User: The target is a helix-hairpin-helix domain-containing protein from Bacteria candidate phyla: MAHPEPAEVPMAERVPVNTADFRKLLELPGVGLEQAERIVQFRRVHGPIVNDSELSRVLGWRALDESLWGRVDYRSV
The starting binder is an antibody Fv: VH: EVQLVESGGGLVQPGGSLRLSCAASGFDIFWYDMHWVRQAPGQGLEWVAYINSFFDSTSYADSVKGRFTISADTSKNTAYLQMNSLRAEDTAVYYCARPRPPDPGKRHYGPLEYWGQGTLVTVSS VL: DIQMTQSPSSLSASVGDRVTITCRASQSIGNNLAWYQQKPGKAPKLLIYSASSLQSGVPSRFSGSRSGTDFTLTISSLQPEDFATYYCQQFNSSTLRSTFGQGTKVEIK

The two are predicted to dock like this:
């Protein structure tokens, strides 16, 4: 069975998880205070998050929630 | 201010067990890698073990694998090294250490910025 | 495991000398190398990280460089407080394992 393709969101509309501030991270579906803090602390202590797999691990999820597919990017600037 | 304080060292017979503690302050050990490094009298540094509590990951030097267990209690902000089946060659000063955060936009592991004072373990009959 | 071959094991030098210490990795480690200074009875102190980046608070007479798997710590003009033992360290991010070189003792000539 083929994997589903995530919905395409233009790069300008995606949330850059490595540079977005706390308030902006909270706008993401399923990202509350705990999840936003995990993102901010991980990128501070370990450096930029590199892909969806690592983001799901950072959030404590088995896989990245479908509501976030195509909604984030991993640019550092 | 970041501080690491080791405790639990002492004299123990071969085959015995000992648990070392590394009490951390000034940061939350949940977010940081923690390391144990040892130094036998008059010898060089030997890396022993690593824990990342955030991902629940551990690793060990071959010389201690199967005998030593690194762990952390994040509610006490303390890392531990459980040492079993101790041998004379385990005699050393044991340090805990924490890496520095990476430079902005960079990733790197292992540059150990903070070290405790060390605790002496002597394994002797 | 990645072996770190450090040389020399010891050296004698005078204040003002240029001192060079080397580590060779048994395989490619990129820039994942740190240098430490240790004085008797003290914990090691980080000098250089990422092969060539100077740790905050470390004097600029210390520098690090890399050529392939060969890494060099240089002290441009040795000071009395620099008589110590120096170690290199690599961390393998794939295996989550680390090794130190055997150390270089820098003594007063």
């Amino acid at each position: 069975m083929a994997h589903p393709e995530p919905a395409e969101v233009p790069m300008a509309e995606r949330v850059p998880v490595n540079t977005a501030d706390f308030r902006k991270l909270l706008e993401l579906p399923g990202v509350g205070l705990e999840q936003a803090e995990r993102i901010v602390q991980f990128r501070r202590v370990h450096g930029p998050i590199v892909n969806d797999s690592e983001l799901s691990r950072v959030l404590g999820w088995r896989a990245l929630d479908e509501s976030l597919w195509g909604r984030v990017d991993y640019r550092s600037v | 201010e970041v501080q690491l304080v080791e405790s639990g060292g002492g004299l123990v017979q071969p085959g015995g067990s000992l648990r070392l503690s590394c009490a951390a302050s000034g940061f939350d050990i949940f977010w940081y890698d923690m390391h144990w490094v040892r130094q036998a009298p008059g010898q060089g540094l030997e890396w022993v073990a690593y824990i990342n509590s955030f991902f629940d990951s551990t690793s060990y030097a071959d010389s201690v694998k199967g005998r030593f267990t690194i762990s952390a209690d994040t509610s006490k902000n303390t890392a531990y090294l459980q040492m079993n089946s101790l041998r004379a060659e385990d005699t050393a000063v044991y340090y805990c250490a924490r890496p520095r955060p990476p430079d902005p936009g960079k990733r790197h592991y292992g540059p150990l910025e903070y070290w405790g004072q060390g605790t002496l373990v002597t394994v002797s009959s | 495991d990645i072996q770190m071959t450090q040389s020399p094991s010891s050296l004698s030098a005078s204040v003002g000398d240029r001192v060079t210490i080397t580590c060779r990795a048994s395989q490619s480690i990129g820039n994942n190398l740190a240098w430490y200074q240790q004085k008797p009875g003290k914990a090691p102190k980080l000098l250089i990280y990422s092969a060539s980046s100077l740790q905050s608070g470390v004097p600029s007479r210390f520098s690090g460089s890399r050529s392939g798997t060969d890494f060099t710590l240089t002290i441009s003009s040795l000071q009395p407080e620099d008589f110590a033992t120096y170690y290199c360290q690599q961390f393998n991010s794939s295996t989550l394992r680390s090794t130190f070189g055997q150390g270089t003792k820098v003594e007063i000539k």
Where do they meet?

Expert: The site combines the target's helical residues Glu37, Arg38, Gln41, Phe42, Arg44, Val45, His46, Glu54, Arg57 and Val58 with loop residues Gly47, Pro48 and Val50. The antibody meets it with its heavy-chain CDR loops. H: and L: denote the heavy and light chains, each numbered sequentially, and target residues have no prefix. Every structure and outcome here is predicted by computation, not measured.

User: What do H:Ser57→Asp and H:His108→Asn do?

Expert: The predicted effect is positive, and this design becomes the parent sequence. In CDR-H2, serine only grazes Arg57, whereas aspartate's negative charge forms a salt bridge with it. Neither residue at H:108, in CDR-H3, has a lasting contact, though neighboring H:Tyr109 now rests against His46. The bridge is a plausible cause, but the changes come together.

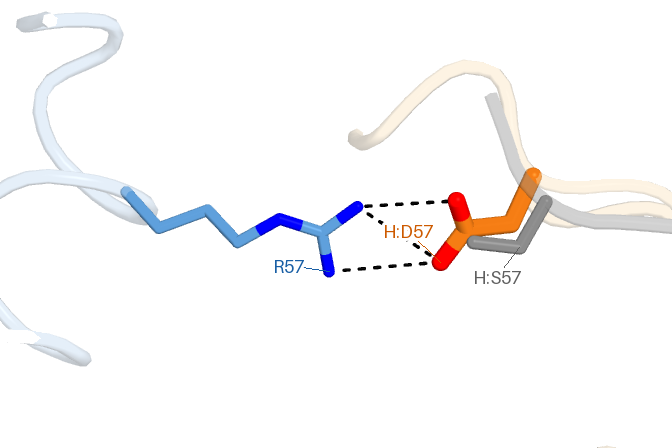
H:Ser57→Asp beside Arg57, with the old side chain gray, the new one orange and target residues blue. The close-ups each come from a single predicted structure, whose polar contacts are dashed; the discussion ignores those that don't recur across predictions.

User: How about H:Tyr32→Phe, H:Phe54→Ile and H:Lys106→Tyr?

Expert: This scores below the parent sequence. In CDR-H1, phenylalanine keeps the contact with Val45 but lacks tyrosine's hydroxyl and loses the hydrogen bond to Arg44. In CDR-H2, H:Phe54 lies against Arg38, Phe42 and Val58, while the shorter, beta-branched isoleucine hardly reaches the surface. H:106, in CDR-H3, stays peripheral. Either lost interaction could matter.

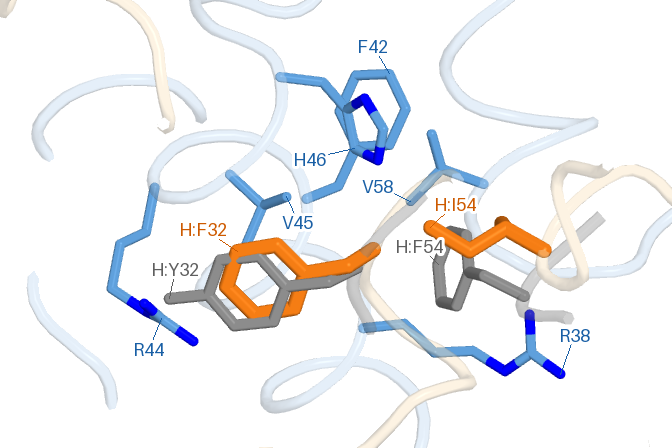
H:Phe54→Ile and H:Tyr32→Phe with Arg38, Phe42, Arg44, Val45, His46 and Val58.

User: And H:Asp33→Tyr with H:Tyr109→Leu?

Expert: A large predicted loss, with no reliable binding arrangement. In the parent sequence, H:Asp33 in CDR-H1 hydrogen-bonds to His46, and H:Tyr109 leans on the same residue. A bulky ring may not fit where the small acid sits, but both neighbors of His46 change at once.

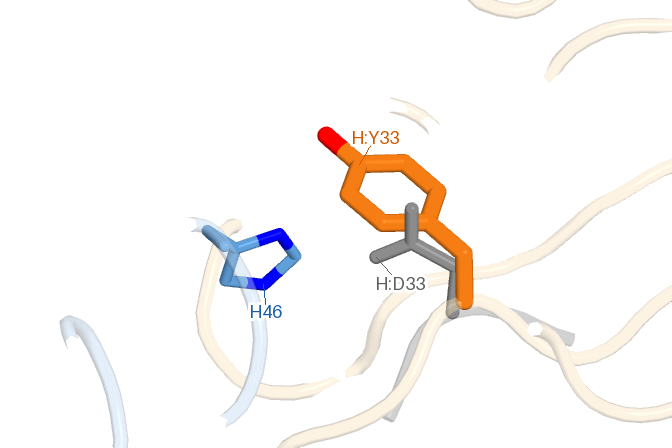
H:Asp33→Tyr next to His46.

User: What happens with H:Asp57→Ser, H:Pro101→Glu and H:Tyr109→Gln?

Expert: It scores about level, so the parent sequence stays. Serine gives up the Arg57 salt bridge, while glutamate, replacing a CDR-H3 proline that skims the target, forms one with Arg44. Glutamine trades tyrosine's packing on His46 for a hydrogen bond to its backbone. Gains and losses may cancel.

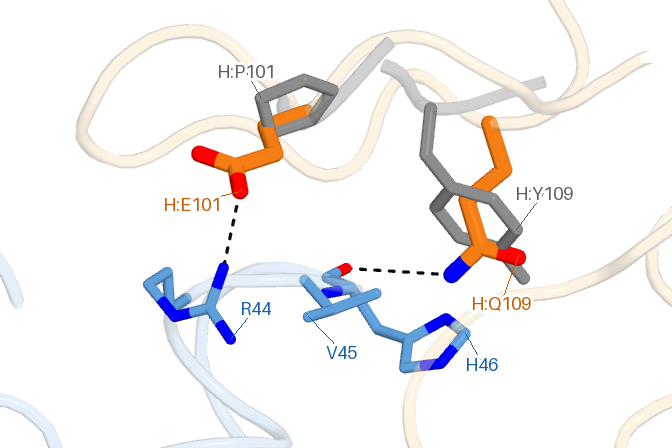
H:Tyr109→Gln and H:Pro101→Glu with Arg44, Val45 and His46.

User: What about H:Pro101→Asp alone?

Expert: The predicted effect is neutral, and the change is not kept. Aspartate, one carbon shorter than glutamate, only brushes Arg44 and makes no salt bridge. H:Tyr109 also leaves His46, which suggests that contact is dispensable.

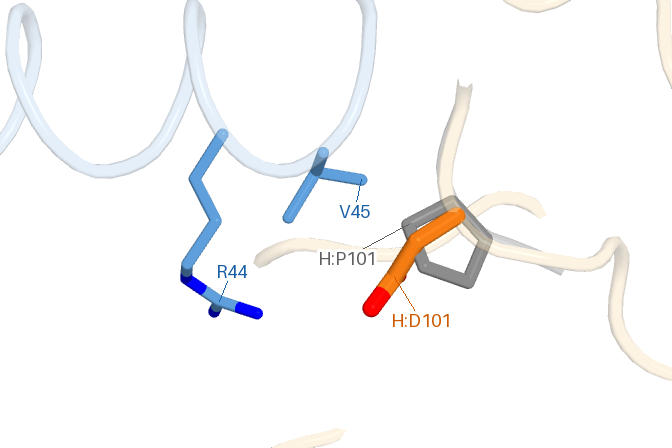
H:Pro101→Asp near Arg44 and Val45.

User: How does H:Phe54→Leu fare?

Expert: It scores above the parent sequence and replaces it. Leucine keeps the packing on Arg38 and Phe42 and gives up Val58. Next door, H:Phe55 gains a backbone hydrogen bond to Arg57, while H:Tyr109 loses His46. Perhaps a smaller hydrophobic side chain lets the loop settle. Shape may count too, since the earlier isoleucine, branching nearer the backbone, makes little contact.

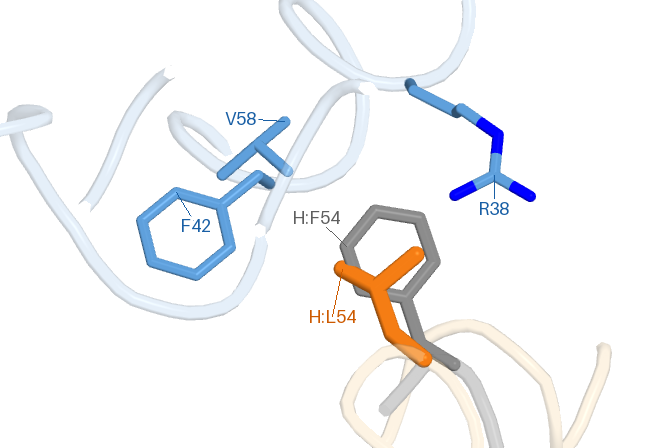
H:Phe54→Leu with Arg38, Phe42 and Val58.

User: What does H:Arg107→Asn do?

Expert: The predicted effect is strongly negative. This CDR-H3 arginine lies along Phe42, Gly47 and Pro48, hydrogen-bonds to the backbone of His46 and Pro48, and forms a salt bridge with Glu54. Asparagine has neither the reach nor the charge. The antibody shifts, placing it against Leu64, Glu66 and Trp69, and H:Phe55 loses its hydrogen bond. The arginine appears to anchor the whole arrangement.

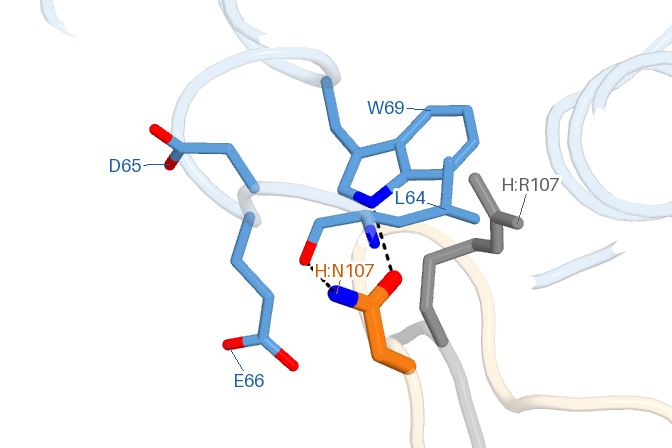
H:Arg107→Asn in superimposed designs, with Leu64, Asp65, Glu66 and Trp69.

User: And H:Phe30→Tyr, H:Phe55→Gln and H:Asp57→Lys together?

Expert: They score far below the parent sequence. In CDR-H1, tyrosine hydrogen-bonds to Arg38 where phenylalanine packs against it. Glutamine keeps Phe42 and the backbone bond but loses the ring's packing on Arg57 and Val58. Lysine turns the Arg57 salt bridge into a meeting of positive charges, and H:Arg107 loses some contacts too. Repulsion and thinner packing probably outweigh new contacts from H:Asp33 and H:Pro102.

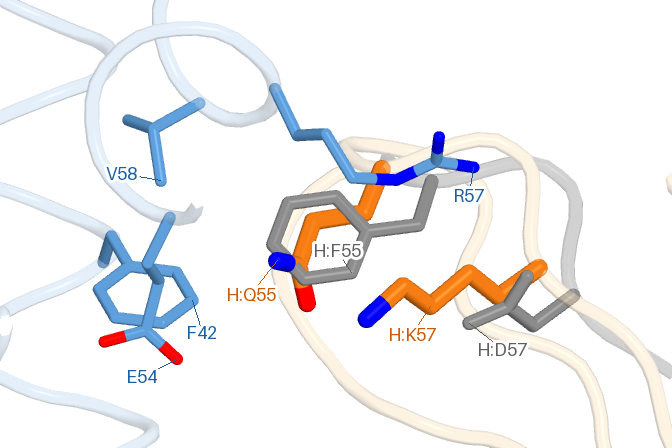
H:Phe55→Gln and H:Asp57→Lys with Phe42, Glu54, Arg57 and Val58.

User: What comes of H:Tyr32→Gly, H:Asp33→Leu and H:Arg107→Asn?

Expert: The predicted loss is large, and the antibody has no convincing placement. Glycine removes the side chain that meets Arg44 and Val45, and leucine puts a hydrophobic group where aspartate lightly touches His46. The arginine change is very costly by itself, so this says little about the others.

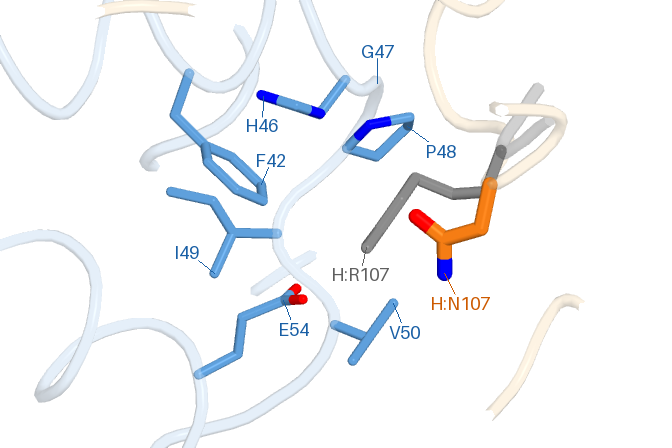
H:Arg107→Asn overlaid on the parent complex, with Phe42, His46 through Val50, and Glu54.

User: Arg38 is positively charged. What does H:Phe30→Asp do beside it?

Expert: It brings a large predicted loss. Phenylalanine rests against Arg38, but aspartate makes no lasting target contact. H:Trp31 and H:Phe55 lose their backbone hydrogen bonds, although H:Tyr32 and H:Asp33 gain contacts. The ring probably both covers the arginine and supports the surrounding loops, which an opposite charge does not replace.

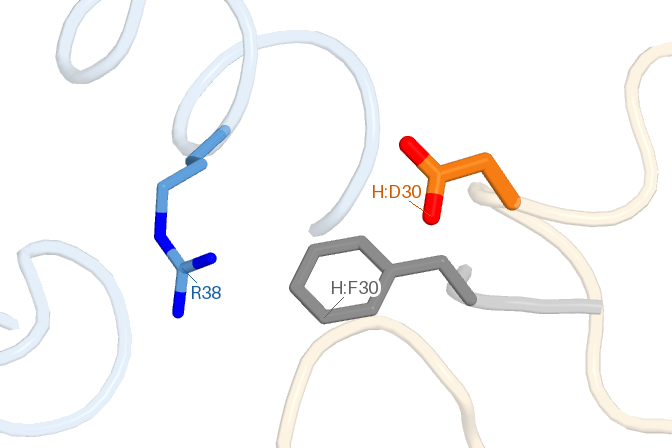
H:Phe30→Asp near Arg38.

User: How about H:Tyr32→Trp, H:Phe55→Tyr and H:Gly105→Tyr?

Expert: This design scores far below the parent sequence, and its position on the target is unresolved. Every change adds bulk: at the Arg44 hydrogen bond, at the patch of Phe42, Arg57 and Val58, and at a CDR-H3 glycine close to Pro48. Crowding or an altered loop shape could be responsible.

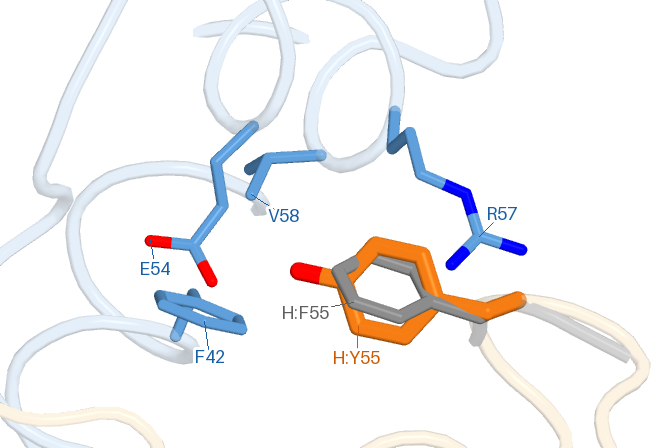
H:Phe55→Tyr overlaid on the parent complex, with Phe42, Glu54, Arg57 and Val58.

User: And H:Trp31→Asn, H:Tyr32→Val and H:Lys106→Met?

Expert: The effect is predicted to be strongly negative, with no dependable complex. H:Trp31, in CDR-H1, spreads across Glu37, Arg38 and Gln41, and its backbone bonds to His46. Asparagine offers far less surface, and valine cannot supply tyrosine's bond to Arg44. Losing these neighboring rings seems likelier to matter than replacing the outlying lysine.

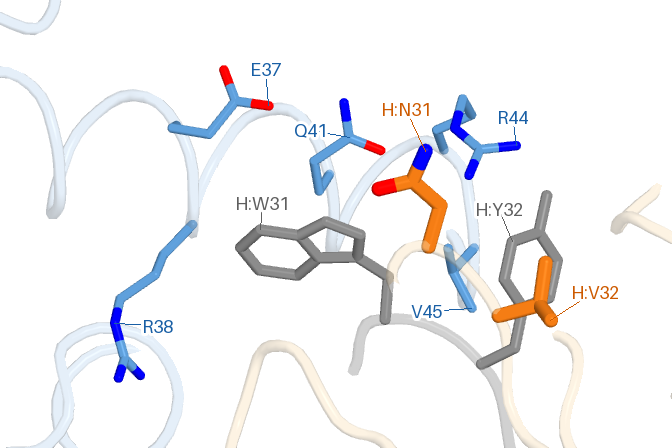
H:Trp31→Asn and H:Tyr32→Val with Glu37, Arg38, Gln41, Arg44 and Val45.

User: What about H:Trp31→Tyr, H:Phe55→Gln and H:Lys106→Ser?

Expert: Again the predicted loss is large and the placement uncertain. Tyrosine is aromatic but has less surface than tryptophan to cover the helix, while glutamine puts a polar group in place of the ring on Phe42 and Val58. With both altered, whether tyrosine could serve at H:31 remains open.

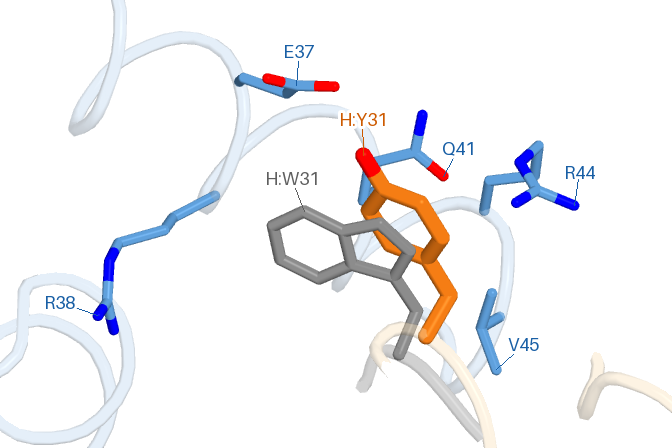
H:Trp31→Tyr overlaid on the parent complex, with Glu37, Arg38, Gln41, Arg44 and Val45.

User: How do H:Asp57→Trp and H:Arg107→Lys fare?

Expert: Far below the parent sequence, without a trustworthy predicted arrangement. Tryptophan removes the acid facing Arg57 and adds bulk. Lysine keeps the positive charge but lacks arginine's flat guanidinium group, which can donate hydrogen bonds in several directions. Charge alone may be insufficient, though the tryptophan clouds that inference.

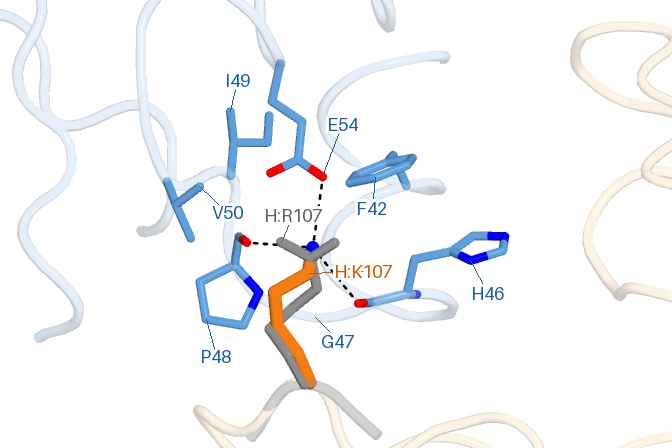
H:Arg107→Lys with Phe42, His46 through Val50, and Glu54.

User: What do H:Trp31→Leu, H:Asp33→Asn and H:Pro102→Leu give?

Expert: A large predicted loss, with no well-defined complex. All of these positions border His46. The changes shrink the broad tryptophan, neutralize the aspartate and replace a rigid CDR-H3 proline that packs on the histidine. Their separate costs are unknown.

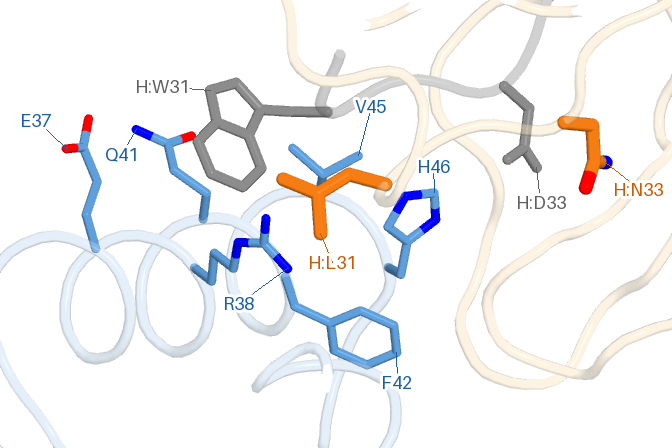
H:Trp31→Leu and H:Asp33→Asn with Glu37, Arg38, Gln41, Phe42, Val45 and His46.

User: And H:Pro101→Asp, H:Lys106→Gln and H:Pro111→Ser?

Expert: This is a predicted gain and becomes the parent sequence. Aspartate gives up proline's contact with Val45, which H:Pro102 takes over, and H:Leu54 loses Phe42. Glutamine, like lysine, only skims His46, Gly47 and Pro48, while H:111 in CDR-H3 has no stable contact either way. These contacts do not explain the gain. Loop shape or less positive charge near an arginine-rich site might, though the aspartate alone is neutral in an earlier design.

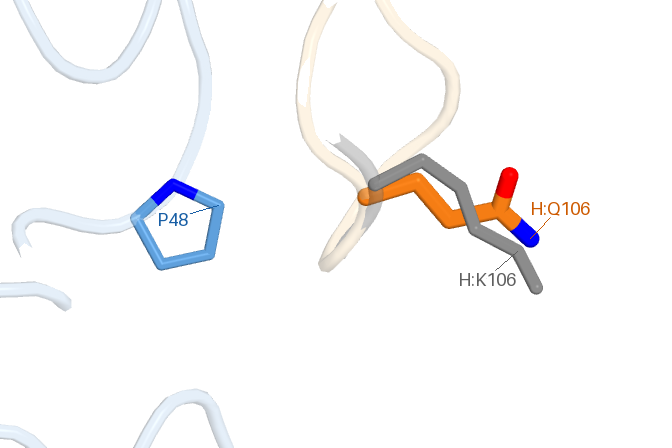
H:Lys106→Gln beside Pro48.

User: What does H:Tyr32→Gln do?

Expert: The design scores below the parent sequence. Glutamine still touches Val45 but, although polar, makes no hydrogen bond to Arg44. The earlier phenylalanine misses it too, suggesting that this position needs tyrosine's hydroxyl held at the end of a ring.

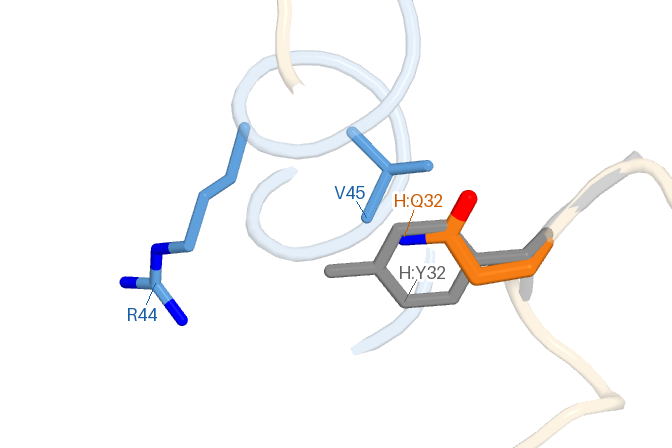
H:Tyr32→Gln with Arg44 and Val45.

User: And H:Gln106→Leu?

Expert: There is no clear predicted gain or loss, so glutamine stays. Both side chains have only glancing contact with His46, Gly47 and Pro48, so a more hydrophobic residue apparently finds little to bury.

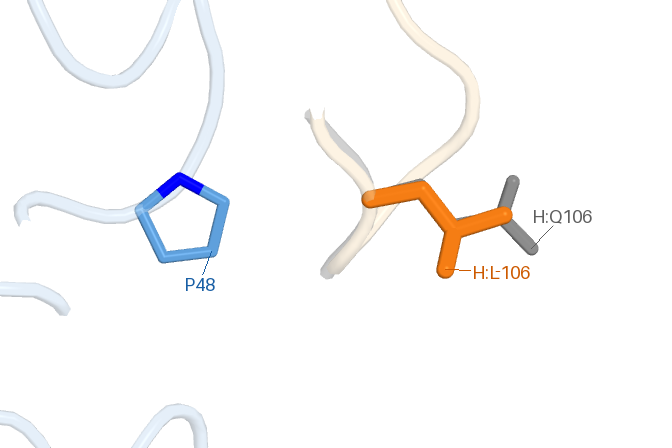
H:Gln106→Leu beside Pro48.

User: Which design is best overall?

Expert: The one carrying H:Phe54→Leu, H:Ser57→Asp, H:Pro101→Asp, H:Lys106→Gln, H:His108→Asn and H:Pro111→Ser. It scores far above the start, with moderate confidence in its predicted interface.
Its sequence is: VH: EVQLVESGGGLVQPGGSLRLSCAASGFDIFWYDMHWVRQAPGQGLEWVAYINSLFDDTSYADSVKGRFTISADTSKNTAYLQMNSLRAEDTAVYYCARPRDPDPGQRNYGSLEYWGQGTLVTVSS VL: DIQMTQSPSSLSASVGDRVTITCRASQSIGNNLAWYQQKPGKAPKLLIYSASSLQSGVPSRFSGSRSGTDFTLTISSLQPEDFATYYCQQFNSSTLRSTFGQGTKVEIK

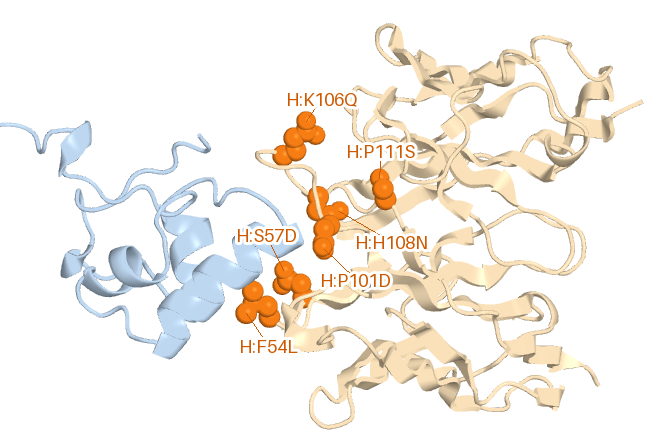
The whole final complex, with the target pale blue, the binder pale orange and side chains that differ from the start as orange spheres.

User: What does this target want from a binder?

Expert: The predictions favor arginine at H:107, reaching Glu54 and the backbone of His46 and Pro48, and tyrosine at H:32, bonding to Arg44 while covering Val45. Phenylalanine at H:30 is preferred to aspartate, and leucine at H:54 to phenylalanine. These preferences rest on single changes.

Combined changes suggest keeping H:Trp31 across Glu37, Arg38 and Gln41, H:Phe55 on Phe42, Arg57 and Val58, H:Pro102 on Val45 and His46, and the small H:Asp33 nearby. An acid at H:57 suits Arg57, though a design bridging to Arg44 instead does about as well. H:101 and H:106 tolerate some variety.

The predictions argue against shortening H:Arg107, trading the contacting aromatic rings for small or polar groups, placing a positive charge beside Arg57, and enlarging several interface residues at once.